# Design review: a minibinder for a Microbacteriaceae N-acetyltransferase

The target is an N-acetyltransferase from Microbacteriaceae.

Target sequence: MRPLEHMFESRATTQPARRRGGEDGRMSDATVIPNEQAHHYDLTLDGKVIGHINYRDDGDRRVILHTKVDDDQTGQGYGTKLIVAALDDIRAKGKRAVTLCPMATAYVTKHDGYRDIVDPPHVLDS

Starting binder: NMTKKEKFYFNHAKAHLKIQKPKSEKEFKEVMDQGFEDFEDEKIWNKMGKKAYKVFLEIKKEQQ

The predicted pose of the binder on its target:
Amino acid sequence: MRPLEHMFESRATTQPARRRGGEDGRMSDATVIPNEQAHHYDLTLDGKVIGHINYRDDGDRRVILHTKVDDDQTGQGYGTKLIVAALDDIRAKGKRAVTLCPMATAYVTKHDGYRDIVDPPHVLDS
Amino acid sequence: NMTKKEKFYFNHAKAHLKIQKPKSEKEFKEVMDQGFEDFEDEKIWNKMGKKAYKVFLEIKKEQQ
């Protein structure tokens, strides 16, 4: 029932800060935090790094080298979360992205939302 | 003669080596291990690693 708030309209969703996942969603929500010193995007859950992307900058290009999610955390979409956060950050910084990790390459091949900033790997030859 | 999958792995290895520019065999091995963490085919890995090693030597020579 998509328009639930319109059916009864009494409990308006005037608290937009609340996630649809509730407290368990917050407790389970991993956050991607850039770590420029380490050349990482760190996936952090409950104060612990449970995955990362590592990269190398080449001029105005950020080259995604490797994506890792801890084995006990796989199957929850965290790899995609890391990749999306990294690509969003790269765009926000005005950089181009090059993907040299299979998961990131598969993502940008399947989804065209980042086509505007992704260069093919052969640009690194120059 | 290289298959399509072998060409992908070799080109992938070459790209990593060109951007990371390892200076020693230890660093070369680290680059290769990192770039292929989820590698599923050890035969292709070993075969393409030999070709990648030649690329590493060329890159190392260019840094002198």

All structures and binding effects described here are predicted by computation, and none is a laboratory measurement.

## 1. H16->Y

In the model, H16->Y seems to hurt binding. On binder helix 1, H16 rests against target L65 and L100 and hydrogen-bonds to the L100 backbone. The variant cannot be placed reliably, but a longer tyrosine plausibly fails to reproduce that bond. The starting binder remains the current lead.

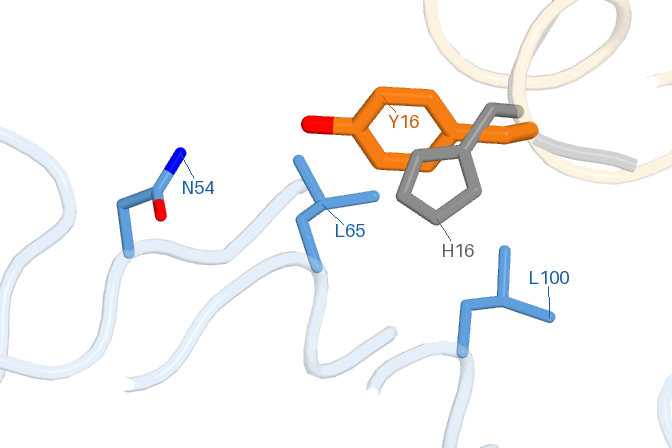
H16->Y beside target N54, L65 and L100, with the old side chain gray, the new one orange and target residues blue. In every panel, a dashed line is a polar contact in that particular model; some don't hold up in repeat predictions, and the text doesn't count them.

## 2. Q20->D

The Q20->D variant's predicted affinity decreases. Q20, on helix 1, lies against target L65, and the variant has no dependable binding pose. A shorter, charged side chain may be a poor neighbour for that leucine.

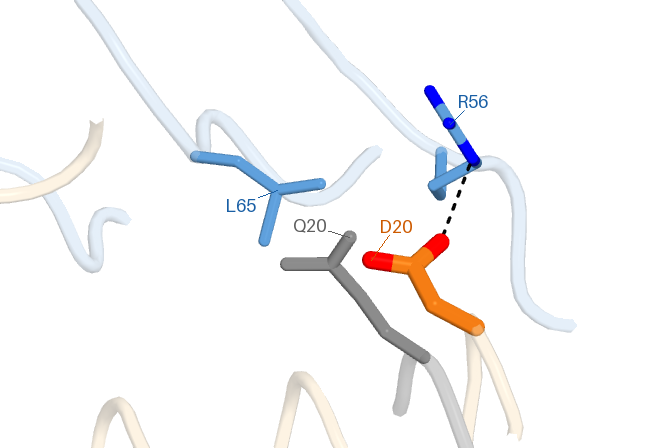
Q20->D with target R56 and L65.

## 3. H16->L + G49->K

H16->L + G49->K is modelled as a probable impairment, with the binder's placement left uncertain. Leucine is nonpolar like target L65 and L100, but its side chain cannot replace the hydrogen bond from H16. G49, on helix 3, has no lasting target contact, so position 16 is the likelier cause, though the changes are not separated.

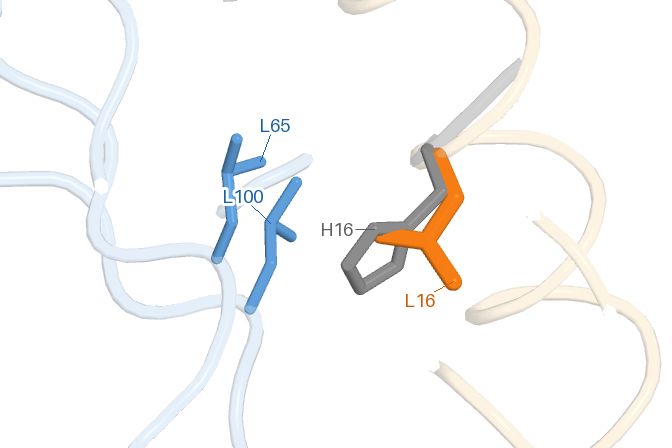
H16->L with target L65 and L100.

## 4. A15->F + I19->Q

With A15->F + I19->Q installed, the design is expected to be an inferior binder. On helix 1, A15 touches target L100, while I19 meets target D58 and V63. No trustworthy pose emerges. Phenylalanine may crowd L100, glutamine may be too polar beside V63, or both.

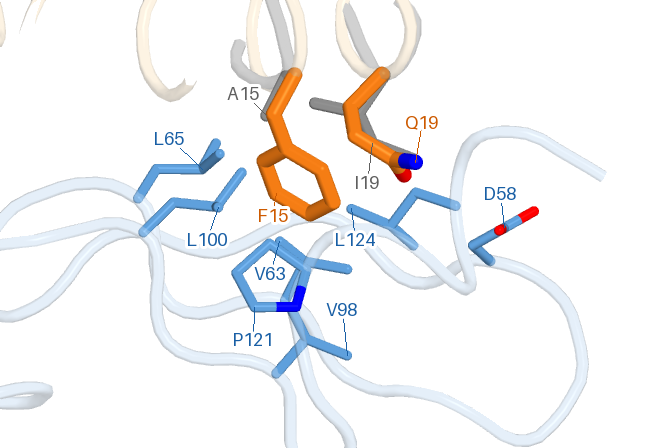
A15->F + I19->Q with target residues including D58, V63, L65 and L100.

## 5. Q34->L + E37->W

The Q34->L + E37->W variant's predicted affinity sinks below the current lead's. Both original helix 2 residues lean on target H66. Q34 also hydrogen-bonds to target N54, while E37 hydrogen-bonds to H66 and forms a salt bridge with target K68. The variant finds no convincing pose, perhaps because hydrophobic replacements cannot sustain this polar network.

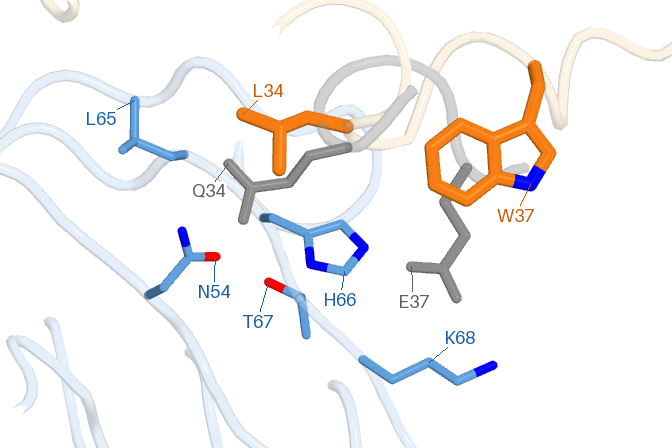
Q34->L + E37->W with target residues including N54, H66 and K68.

## 6. I19->F + D38->N

I19->F + D38->N seems to help predicted binding greatly. Where I19 reaches only target D58 and V63, F19 adds R56, L65, L100 and L124, suggesting that the ring better fills this largely nonpolar patch. In the binder's loop, D38 has no consistent partner, and N38 only grazes target R11 and D71.

The binder repositions, bringing its F8 onto target P102 and T105 and its Y9 onto P102. It gives up A15's contact with target L100, Q20's with L65 and E37's hydrogen bond to H66. F19 looks like the main contributor but is not tested alone. Both changes enter the current lead.

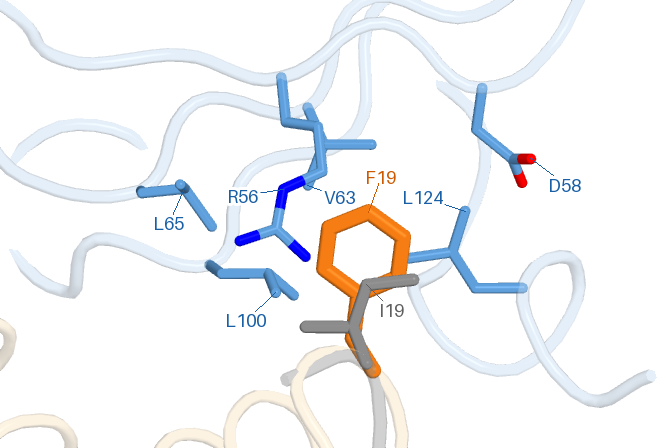
I19->F with target R56, D58, V63, L65, L100 and L124.

## 7. F19->M + E40->H

Computed affinity decreases sharply for F19->M + E40->H. M19 keeps target L65 and L100 but loses R56, D58, V63 and L124, consistent with a flexible chain covering less than a ring. In the loop, H40 also loses E40's contact with target P16, so either change may contribute.

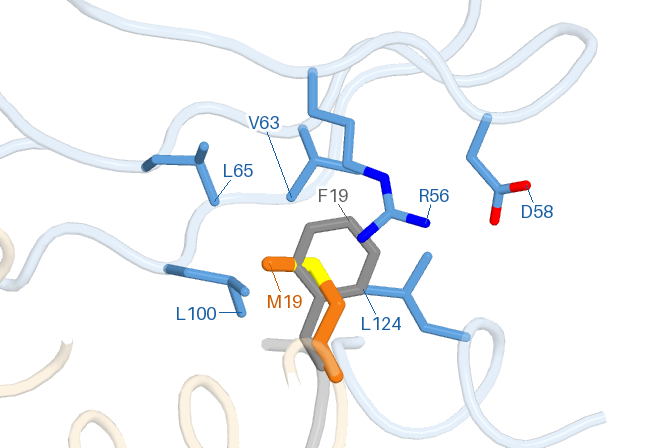
F19->M with target R56, D58, V63, L65, L100 and L124.

## 8. H12->Q

For H12->Q, the prediction is a large impairment. H12, on helix 1, sits against target L100, P102 and T105 and hydrogen-bonds to T105. Glutamine retains most of this, trading the L100 packing for a bond to its backbone. Elsewhere, binder K29 leaves target M7, and binder F36 loses its backbone hydrogen bond to target R11. Hydrogen bonding alone apparently cannot replace the ring's fit.

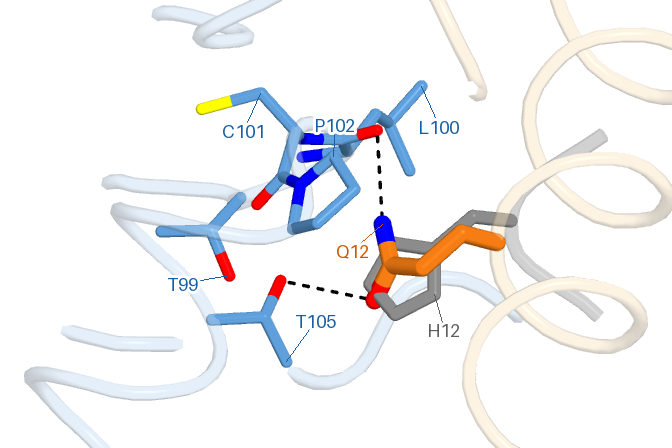
H12->Q with target residues including L100, P102 and T105.

## 9. H16->M + Y53->I

With H16->M + Y53->I installed, the design is predicted to be a far inferior binder, and its pose is unresolved. Methionine cannot supply H16's hydrogen bonds to the backbone of target L65 and L100. That fits the earlier replacements of H16, although changing Y53 on helix 3 also risks its contact with target L4.

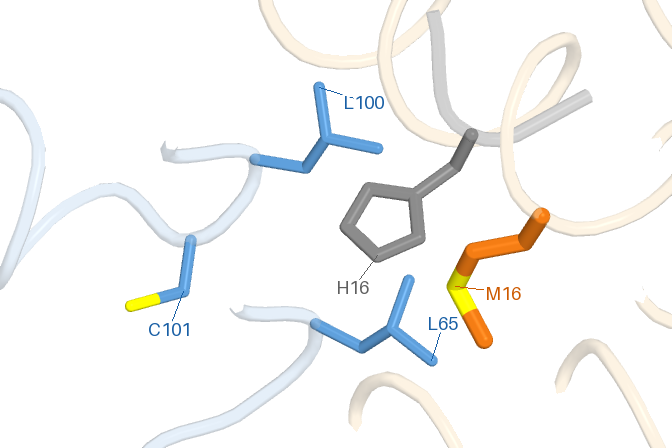
H16->M with target L65, L100 and C101.

## 10. F8->Y + K18->E + E40->D

The F8->Y + K18->E + E40->D variant's modelled affinity sinks far below the current lead's. Binder F8 lies on target P102 and T105, where an added hydroxyl may fit poorly. Binder K18 brushes target D125, which glutamate could repel, and shortening E40 could cost its contact with target P16. Without a reliable pose, the cause stays open.

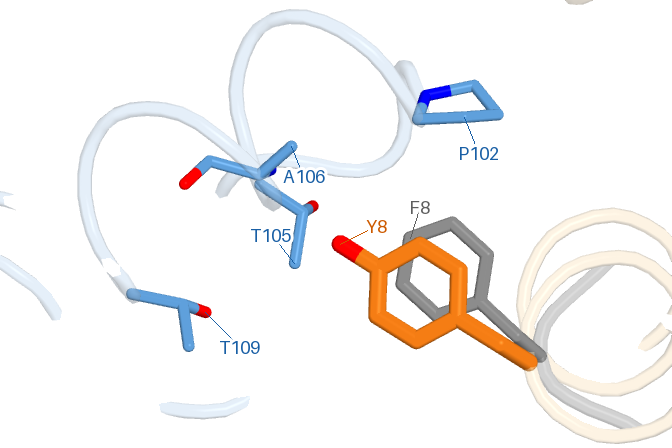
Binder F8->Y with target P102, T105, A106 and T109.

## 11. F8->Y + Q20->W + Q34->R

F8->Y + Q20->W + Q34->R seems to hurt predicted binding severely, leaving no credible placement. Besides altering binder F8 again, it adds bulk where Q20 skims target R56 and L65, and positive charge where Q34 meets target H66 through packing and a backbone hydrogen bond. Both designs containing Y8 fare badly, but neither isolates it.

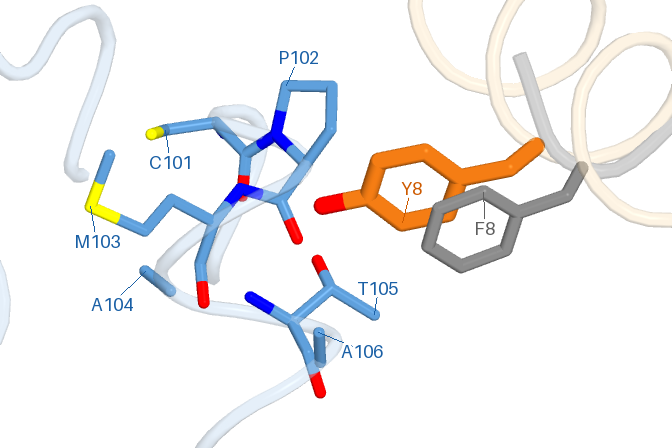
Binder F8->Y with target residues C101 through A106.

## 12. G35->Y

The G35->Y variant's computed affinity decreases. G35, on helix 2, makes only glancing contact with target L65, H66 and P102, whereas tyrosine settles against L65 and H66. The added contact does not explain the decline.

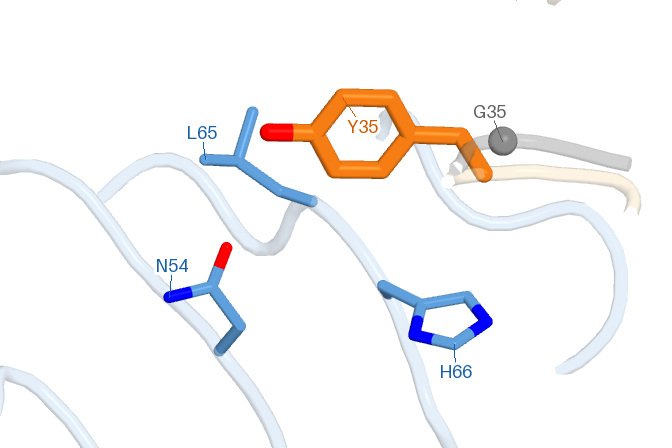
G35->Y with target N54, L65 and H66.

## 13. G35->Y + F39->L + Y53->R

G35->Y + F39->L + Y53->R is modelled as a probable improvement. The binder shifts, and Y35 now rests on target P102. So does loop residue L39, replacing F39's backbone hydrogen bond to target R11. R53 loses Y53's contact with target L4.

On helix 1, H12 gains a hydrogen bond to the target T99 backbone, F19 gains a backbone hydrogen bond to target R56, and Q20 returns to target L65. Binder F8 and H12 leave P102, and H16 loses its bond to the L65 backbone. Since G35->Y alone is unfavorable, the gain presumably depends on one or both accompanying changes. All three join the current lead.

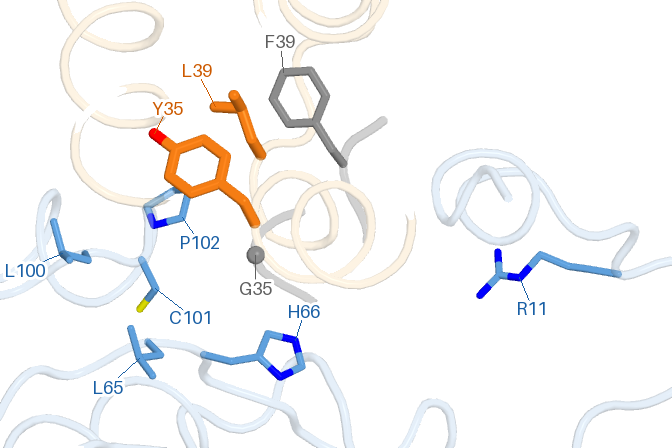
G35->Y + F39->L with target residues including R11, L65, H66 and P102.

## 14. F8->L + E37->D + E40->D

With F8->L + E37->D + E40->D installed, a much weaker binder is expected. Binder L8 loses the phenylalanine's contact with target T105. D37 still hydrogen-bonds to target H66 but loses the K68 salt bridge, and D40 drops a faint contact with target L4. As the binder moves, H12, N38 and L39 lose their links to target T99, M103 and P102, respectively. Every replacement is smaller, so lost reach is a plausible shared cause.

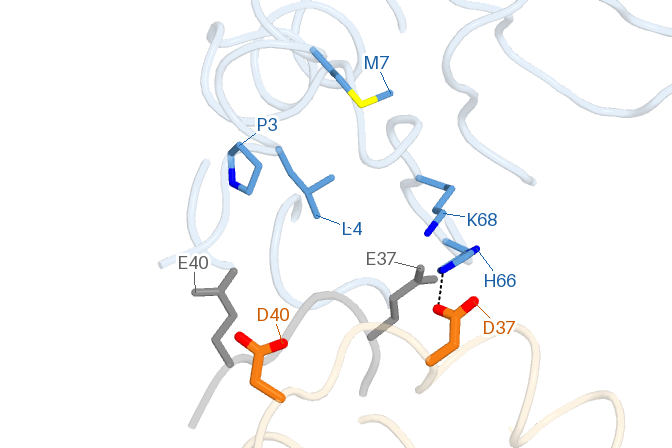
E37->D + E40->D with target residues including L4, H66 and K68.

## 15. W45->F

The W45->F variant's predicted affinity rises above the current lead's. W45, on helix 3, has no persistent target contact, while F45 meets target F8. The smaller ring may permit a better aromatic fit as the binder reseats, although binder L39 leaves target P102. This design becomes the current lead.

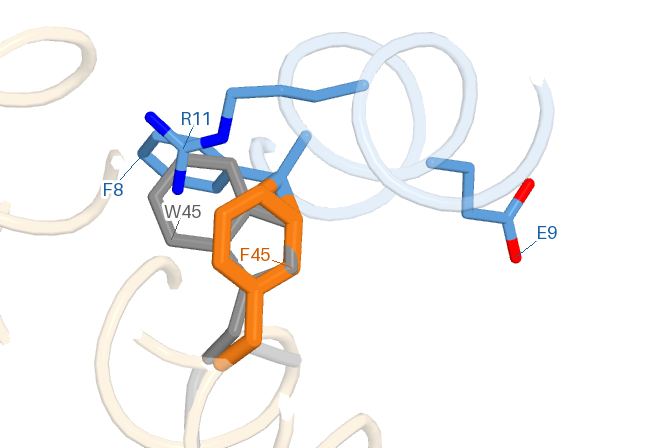
W45->F with target F8, E9 and R11.

## 16. H12->Q + K18->R + G49->A

In the model, H12->Q + K18->R + G49->A seems to hurt binding greatly. In an altered pose, Q12 keeps only the hydrogen bond to target T105, losing the T99 backbone bond and the packing against L100, C101 and T105. R18 and A49 lose marginal contacts with target D125 and F8, respectively. Design 8 makes H12->Q the main suspect.

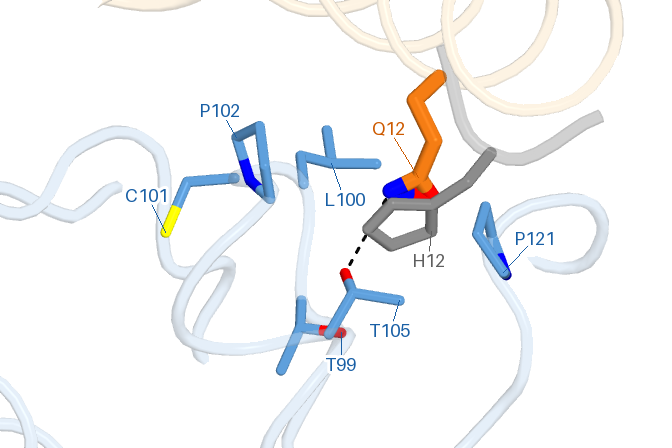
H12->Q with target residues including T99, L100, C101 and T105.

## What this target wants from a binder

Design 15 is the best overall and is predicted to bind far better than the start. It carries I19->F + G35->Y + D38->N + F39->L + W45->F + Y53->R.

Final binder: NMTKKEKFYFNHAKAHLKFQKPKSEKEFKEVMDQYFENLEDEKIFNKMGKKARKVFLEIKKEQQ

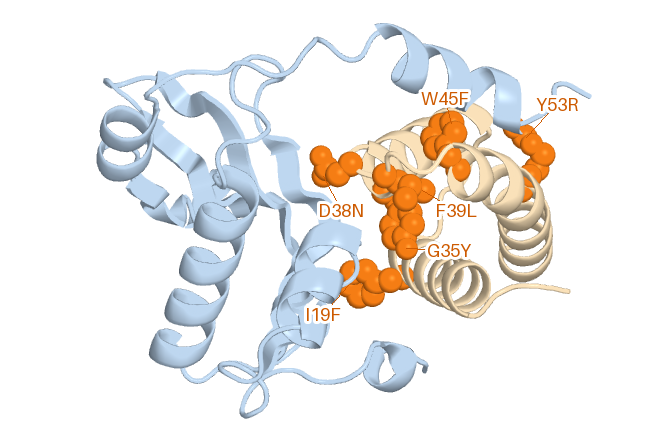
The final complex, with the target pale blue, the binder pale orange and side chains that differ from the start as orange spheres.

The predictions favor a helix 1 with histidines at 12 and 16, whose rings combine packing around target L100 with hydrogen bonds to the target backbone. They favor phenylalanine at 19, spanning the patch around target V63, L65 and L100. Binder F8 and Y9 cover target T105 and P102, and neutral Q20 is preferred to aspartate beside target L65.

On helix 2, the favored design keeps Q34 against target H66 and a glutamate at 37 long enough to reach target K68. Y35 covers target C101 and P102, but is favored only alongside its accompanying changes. Loop residue N38 bonds to the target T67 backbone and touches M103, while binder M32, F36 and F45 form a nonpolar cluster around target F8.

The predictions argue against replacing either histidine or assuming that extra contact alone helps. Less directly, because these changes come in combinations, they also disfavor altering binder F8, putting a polar or flexible side chain at 19, and shortening or removing the acid at 37.